# Designing a nanobody against a Sphingobacterium HTH araC/xylS-type domain

The surface our binder covers is mostly helical, with a little loop at its edge, and it sets a pair of neighbouring tyrosines among charged side chains. It belongs to an HTH araC/xylS-type domain-containing protein from Sphingobacterium. The binder is a 118-residue nanobody, numbered sequentially rather than by an antibody scheme. All structures and binding effects here are computed, not measured.

Target: MLLQARLPLDLRDGGSFRVQRLEMARQILEQRIANPPTQKELAAEVLTSESKLRKDFKEYFSVTIHDYLTRVRMEKAKSYLLEDKMTVYEVALLTGYGHQNNFSSAFKKYYGISPGELKM

Starting nanobody: QVQLQESGGGLVQAGGSLRLSCAGSGRTSGIHLMAWFRQAPGKEREFVSSIVVATGSTVYRDSVKGRFTIARDNAANAVYLQMNSLKPEDTAVYYCAAIYLSSGVYYWGQGTQVTVSS

A model of the two together, with the target as the first chain:
């Protein structure tokens, strides 16, 4: 599990339903890292507004939706590069990056080393 | 904001071990990654190992994998590098770094010398 749930804000709009929507949103992101929904589409799938989803997700998980997606992508990318011995190009594609250069920059920012250097 | 101080370097025979420490002070909240880099004379600074603060996920340069271990102590705001089976090619100044994801800014320590003799 890449997130720890924090529960200090069980809100007035049905706290258990709020938490269920947020957990569903998290699961959708984990399942669709290569072709994720937009935040508007994600909000619609979990039956809330985009602005409320962004606010509630950050409050509950202590990370933005974008940063959570990045975390999941980078953890999968690391596994693919080290365990499955895939090429950098293949991993960029499988983790939803449109260009290998964008993937390599994100990976280096996240881990401190480029994916090419990691495989040497 | 953050200030980093390395310690634990020195002279050691090939096959020996050293443990480097990096203590962080000042504002340590918001650090995404703690890392070790090294620089040998006449070479560019190179990545050695890193640990993601939020998840504990680690990465190693291939040439040190299995010999070096990075660990973090949340209570002490410190990161360590256990270096085993040292080789002469590990000789370098070792630098601790802290990286903030939002800015991508690297904060560096002063470095500690590691010298491995044959």
């Amino acid at each position: 599990m890449l997130l720890q749930a924090r529960l200090p804000l069980d809100l007035r709009d049905g706290g258990s339903f709020r938490v269920q929507r947020l957990e569903m949103a998290r699961q959708i992101l984990e399942q669709r890292i290569a072709n994720p929904p937009t935040q508007k589409e994600l909000a619609a799938e979990v039956l809330t507004s985009e602005s409320k989803l962004r606010k509630d997700f950050k409050e509950y998980f202590s990370v933005t939706i974008h940063d959570y997606l990045t975390r999941v992508r980078m953890e999968k990318a690391k596994s693919y590069l080290l365990e499955d011995k895939m090429t950098v190009y293949e991993v960029a594609l499988l983790t939803g990056y449109g260009h290998q250069n964008n993937f390599s920059s994100a990976f280096k920012k996240y881990y401190g080393i480029s994916p090419g250097e990691l495989k040497m | 904001q953050v200030q980093l101080q390395e310690s634990g370097g020195g002279l050691v025979q090939a096959g020996g071990s050293l443990r480097l420490s990096c203590a962080g002070s000042g504002r340590t909240s918001g650090i995404h990654l703690m890392a070790w880099f090294r620089q040998a004379p006449g070479k560019e600074r190179e990545f050695v190992s890193s640990i993601v603060v939020a998840t504990g996920s680690t990465v190693y340069r291939d040439s040190v994998k299995g010999r070096f271990t990075i660990a973090r102590d949340n209570a002490a705001n410190a990161v360590y590098l256990q270096m085993n089976s040292l080789k002469p090619e590990d000789t370098a100044v070792y630098y601790c770094a802290a990286i903030y994801l939002s800015s991508g800014v690297y904060y560096w320590g002063q470095g500690t010398q590691v010298t491995v003799s044959s």

At the outset, the binder's CDR1 and CDR2 loops meet the target's Y110 and Y111, and CDR2 also runs past R71, E75 and K78. CDR3 reaches the target's K109, while framework residues cover G112, I113 and M120. Each design mutates the current lead, meaning the best design so far, and is compared with it.

## S57A and L101E

Bearing S57A and L101E, the binder is predicted to bind much less strongly. In CDR2, S57 hydrogen-bonds to the target's E75 and K78, which alanine's side chain cannot do. In CDR3, L101 lies against the target's K109 and bonds to it through the backbone. The variant has no reliable modelled placement, and either mutation could be responsible, so the starting design stays.

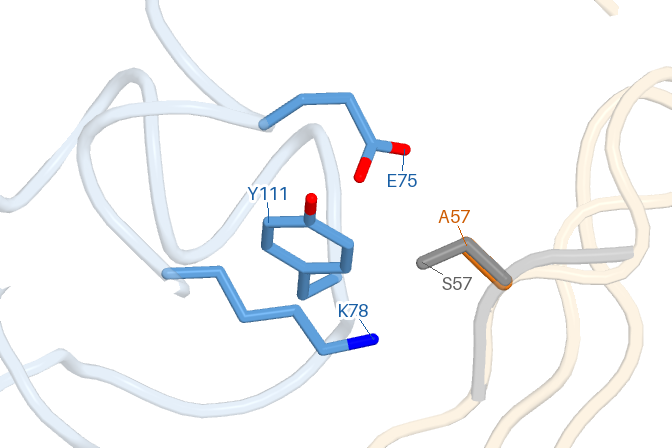
S57A overlaid on the earlier pose near E75, K78 and Y111, with the old side chain gray, the new one orange and target residues blue. Only one of the repeated predictions is pictured each time, with dashes for its possible hydrogen bonds; the text goes by what most predictions agree on, which may be fewer bonds.

## A54D

Judged against the current lead, the A54D variant's predicted hold is far firmer. This CDR2 position only grazes the target's R71 before and after, so direct contacts do not explain the gain. Longer-range attraction between aspartate and the positive arginine is one possibility. A54D is carried forward.

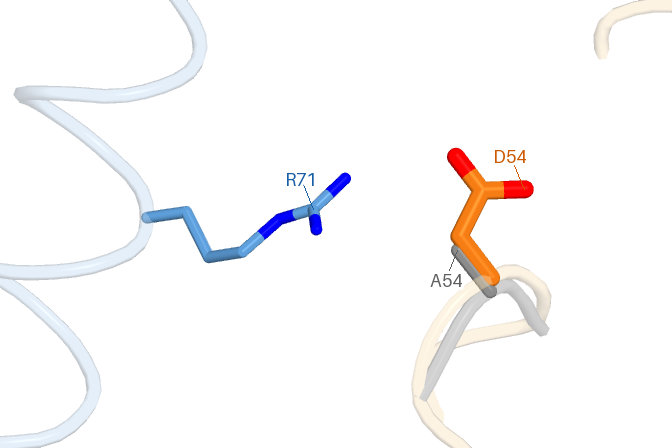
A54D beside the target's R71.

## S50Y and G104R

Applied to this binder, S50Y with G104R is predicted to be highly detrimental. S50 in CDR2 hydrogen-bonds to the backbone of the target's Y111, and G104 in CDR3 just brushes K109. Tyrosine may crowd the first site, or arginine may repel the lysine at the second. With no dependable model of the complex, we cannot tell, and both are dropped.

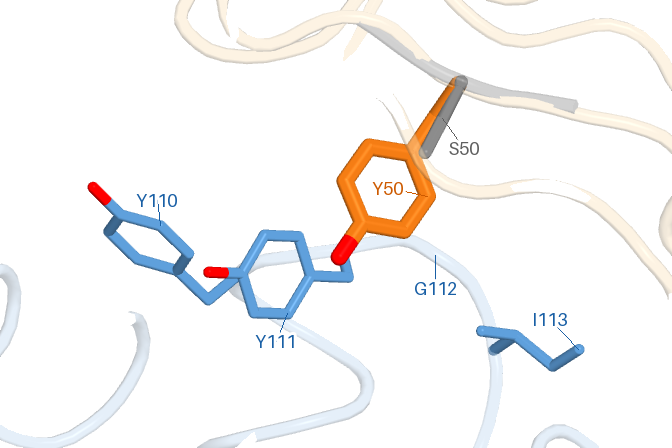
S50Y overlaid on the earlier pose near the target's Y110, Y111, G112 and I113.

## S57I and T58P

With S57I and T58P, predicted affinity falls far below the current lead's. In the lead, both CDR2 residues hydrogen-bond to the target's K78, T58 through its backbone. Isoleucine removes a hydroxyl and proline restricts the backbone, so either could disturb this arrangement. The variant cannot be placed with confidence and is set aside.

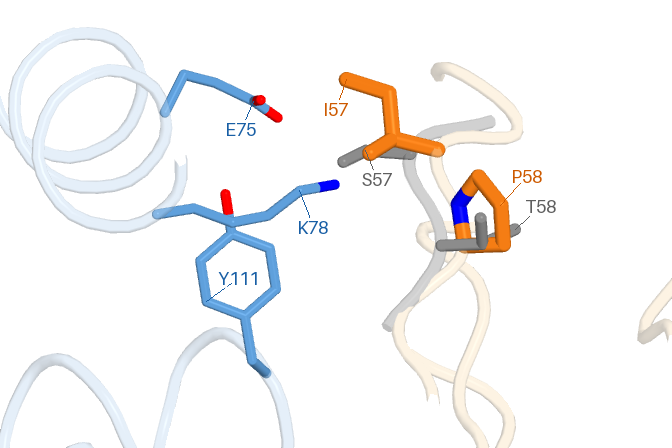
S57I and T58P overlaid on the earlier pose near the target's E75, K78 and Y111.

## L101A and G104S

Bearing L101A and G104S, the binder is expected to bind about as strongly as before. In the current lead, L101 only skims the target's D67 and K109, and G104 skims K109. Alanine keeps a faint touch on K109, while serine makes no lasting contact. These CDR3 side chains seem to contribute little, and the lead stands.

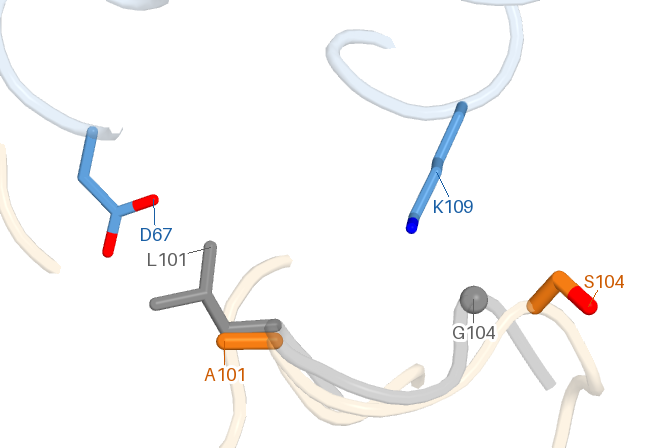
L101A and G104S with the target's D67 and K109.

## H32I and L33V

Against the current lead, the H32I and L33V variant's modelled hold is far looser. In CDR1, H32 rests on the target's Y110 and hydrogen-bonds to its backbone, while L33 contacts Y110 and Y111. Isoleucine cannot make that bond, and valine has less reach than leucine. No trustworthy pose emerges, and neither mutation is kept.

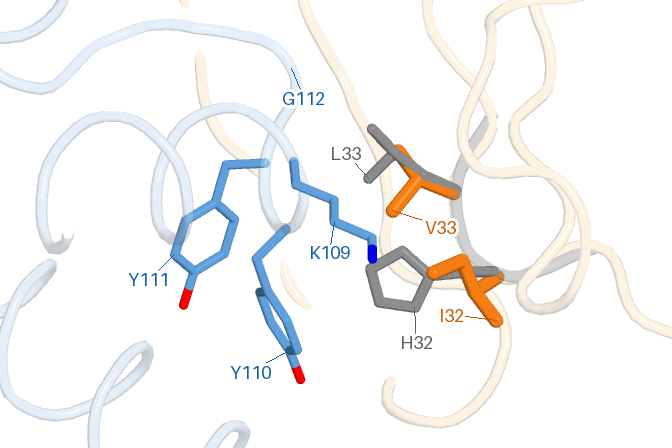
H32I and L33V overlaid on the earlier pose near the target's K109, Y110, Y111 and G112.

## S57D and L101G

Together, S57D and L101G are predicted to be beneficial for binding. Where serine hydrogen-bonded to the target's K78, aspartate forms a salt bridge, and it also hydrogen-bonds to and leans against Y111. These gains seem to outweigh the like charge of the target's nearby E75 and the lost contact between the binder's V59 and K78.

G101 still only grazes K109. The contacts point to aspartate as the source of the gain, although the pair is tested as one. Both mutations enter the lead.

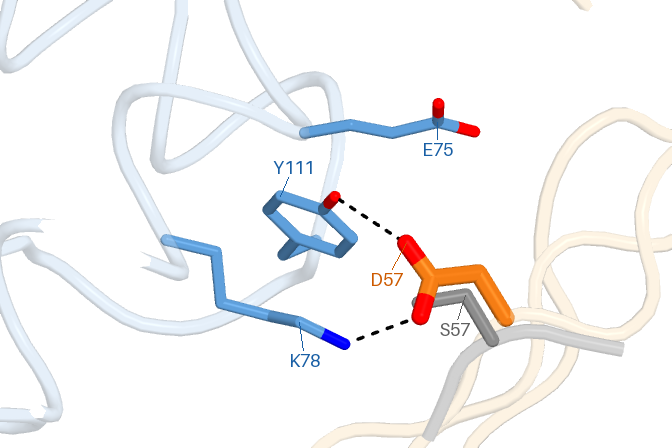
S57D among the target's E75, K78 and Y111.

## V105D

With V105D, computed affinity is greatly diminished. V105 in CDR3 has no persistent contact with the target, yet the variant yields no reliable pose. The contacts offer no explanation, though a charge here might unsettle the loop itself. Valine stays.

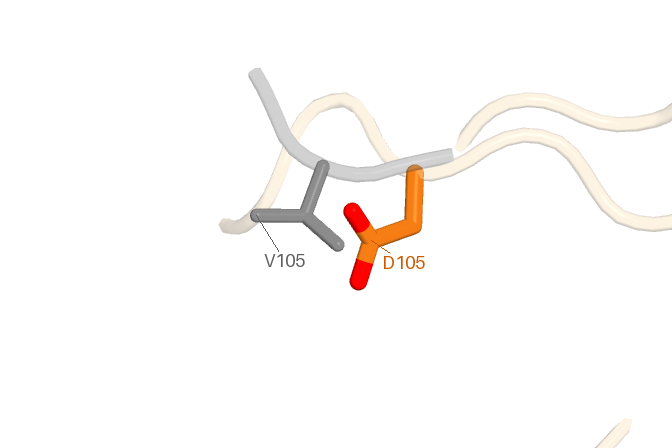
V105D, with no target residue close enough to draw.

## D57T

Bearing D57T, the binder is predicted to bind much less strongly. Threonine merely rests against the target's K78, giving up the salt bridge and the contacts with Y111. The binder's V59 regains K78, but T58 loses its backbone bond to that lysine and L33 loses Y110.

This lone mutation shows how much position 57 matters in the models. Since serine supported the T58 bond, threonine's branched shape may be a problem alongside its lack of charge. Aspartate is retained.

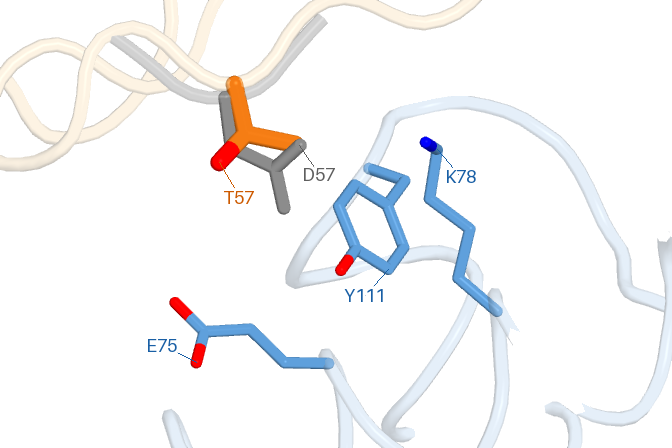
D57T among the target's E75, K78 and Y111.

## L33D and T55I

Judged against the current lead, the L33D and T55I variant's predicted hold is much looser. L33 lies against the target's Y110 and Y111, and T55 in CDR2 against R71. Putting a charge where leucine meets aromatic rings is plausibly costly, but the variant has no dependable pose to check this against. Both mutations are discarded.

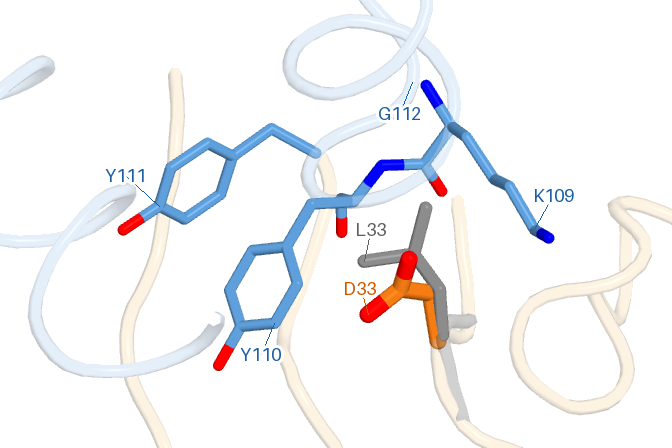
L33D overlaid on the earlier pose near the target's K109, Y110, Y111 and G112.

## T55I and G101Y

Applied to this binder, T55I with G101Y is predicted to be detrimental. Isoleucine contacts the target's R71 as threonine did. Tyrosine trades glycine's faint touch on K109 for packing against D67, while the binder's L33 loses Y110. The added bulk may shift the binder, though we cannot say which mutation does so. The lead is unchanged.

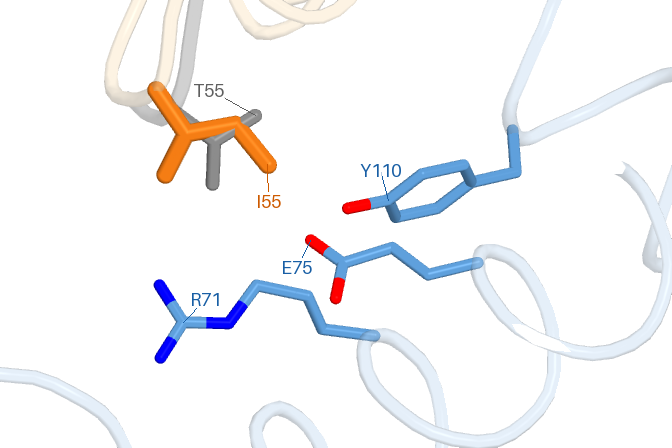
T55I near the target's R71, E75 and Y110.

## G30S and S102F

With G30S and S102F, predicted affinity stays about level with the current lead's. Position 30 in CDR1 makes no lasting target contact as either residue. In CDR3, S102 makes none either, whereas phenylalanine reaches the target's D67, T70 and Y110. New contacts need not bring a net gain, and the pair is not adopted.

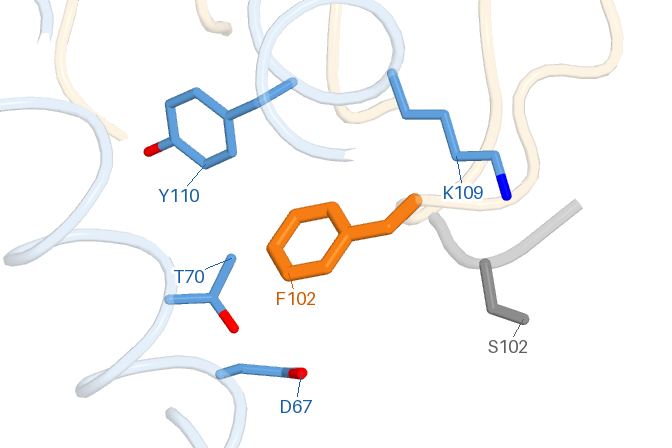
S102F with the target's D67, T70, K109 and Y110.

## S50G and T58A

Bearing S50G and T58A, the binder is expected to bind far less strongly. Glycine removes the hydroxyl available for the bond to the target's Y111 backbone. Alanine could in principle keep T58's backbone bond to K78, which casts suspicion on position 50. The model gives no convincing placement to confirm this, and both are dropped.

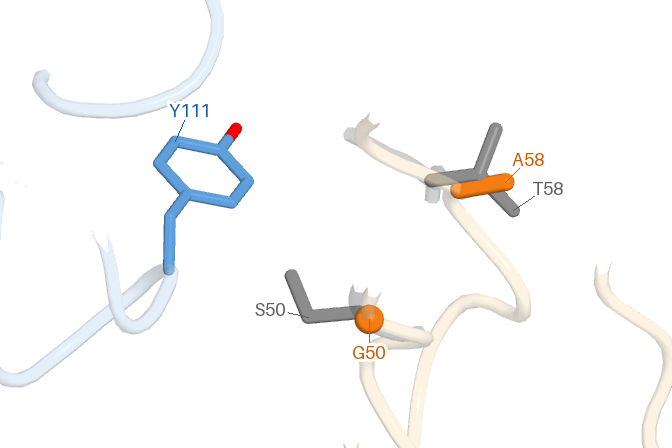
T58A and S50G overlaid on the earlier pose near the target's Y111.

## I99S and S102F

Against the current lead, the I99S and S102F variant's modelled hold is firmer. F102 again spreads its ring over the target's D67, T70 and Y110, while CDR3 position 99 has no stable target contact before or after.

Because S102F was neutral alongside G30S, its partner seems to matter. Serine at 99 might help the loop present the ring, or G30S might have masked a benefit. Both I99S and S102F are carried forward.

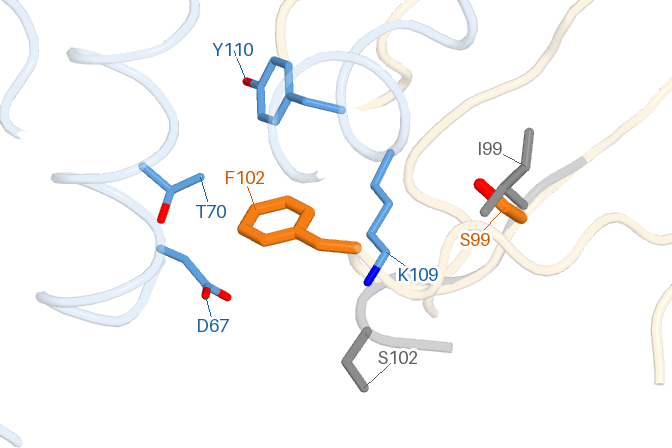
S102F and I99S with the target's D67, T70, K109 and Y110.

## S50D and D57W

In combination, S50D and D57W are predicted to be strongly detrimental. Aspartate brings a charge to where S50 bonds with the target's Y111 backbone. Tryptophan replaces the salt bridge to K78 with a large, uncharged ring. Either could spoil the fit of CDR2, and no reliable pose is found. The lead stands.

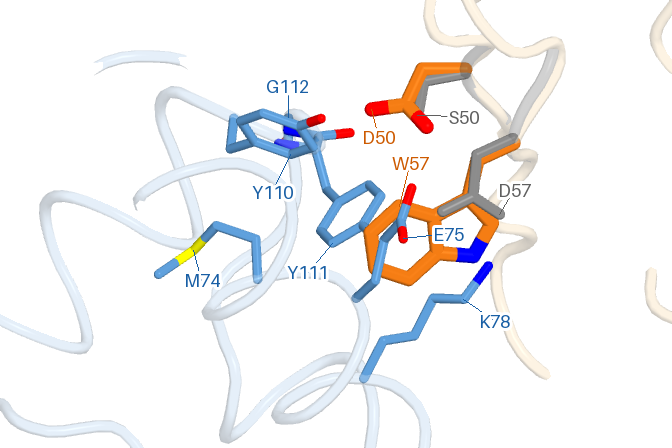
D57W and S50D overlaid on the earlier pose near the target's M74, E75, K78, Y110, Y111 and G112.

## H32Y and D57T

With H32Y and D57T, computed affinity drops far below the current lead's. Tyrosine still lies against the target's Y110 but lacks histidine's bond to its backbone. Threonine again only rests on K78, with the same changes at the binder's L33, T58 and V59. D57T was very costly alone, so we learn little about H32Y. Neither is kept.

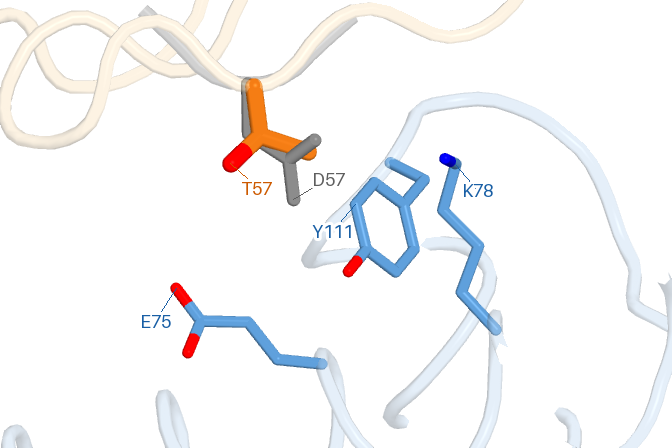
D57T beside the target's E75, K78 and Y111.

## H32L

Bearing H32L, the binder is predicted to bind less strongly. Leucine loses both the packing and the backbone hydrogen bond at the target's Y110. The binder's F102 also leaves D67 and T70 and picks up K109. Histidine's polar ring thus seems to anchor CDR1 and may help position CDR3, so it stays.

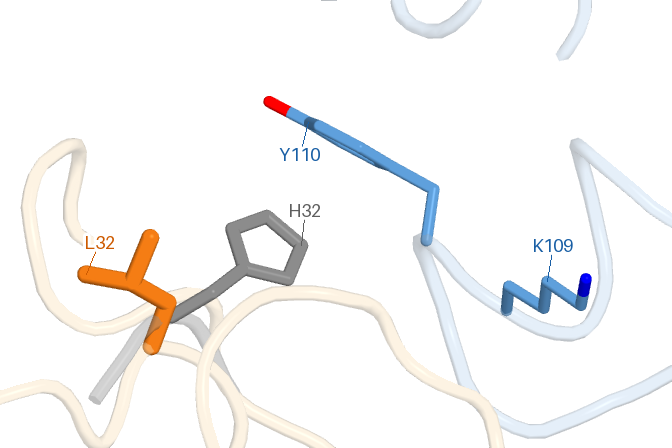
H32L near the target's K109 and Y110.

## The resulting nanobody

The best design overall carries A54D, S57D, I99S, L101G and S102F. It is predicted to bind far more strongly than the starting nanobody, with a confidently modelled interface.

Final sequence: QVQLQESGGGLVQAGGSLRLSCAGSGRTSGIHLMAWFRQAPGKEREFVSSIVVDTGDTVYRDSVKGRFTIARDNAANAVYLQMNSLKPEDTAVYYCAASYGFSGVYYWGQGTQVTVSS

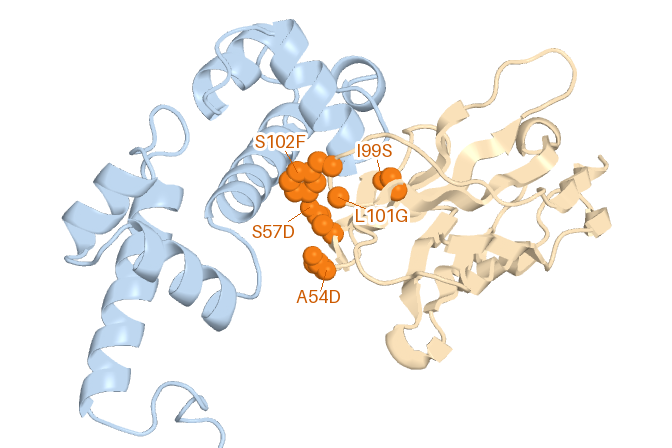
The whole final complex, with the target pale blue, the binder pale orange and side chains that differ from the start as orange spheres.

## What this target wants from a binder

The predictions favor an interface built around the target's Y110, Y111 and K78. For the tyrosines, they favor histidine at binder position 32 and a small serine at 50, each bonding to the target backbone, with nonpolar L33 and V52 against the rings. The evidence for 33 and 50 comes only from paired mutations, and V52 is untested.

In CDR2, the predictions favor aspartate at 57, which links K78 and Y111, with T58 keeping its backbone bond to K78. They also favor aspartate at 54, near R71. In CDR3, they favor phenylalanine at 102 together with serine at 99, and they tolerate a small residue at 101. The framework's F47 and D62 cover the edge of the site but are never varied.

The clearest things to avoid, each predicted to weaken binding on its own, are threonine at 57, leucine at 32 and aspartate at 105. The last is a reminder that a residue can matter without steadily touching the target.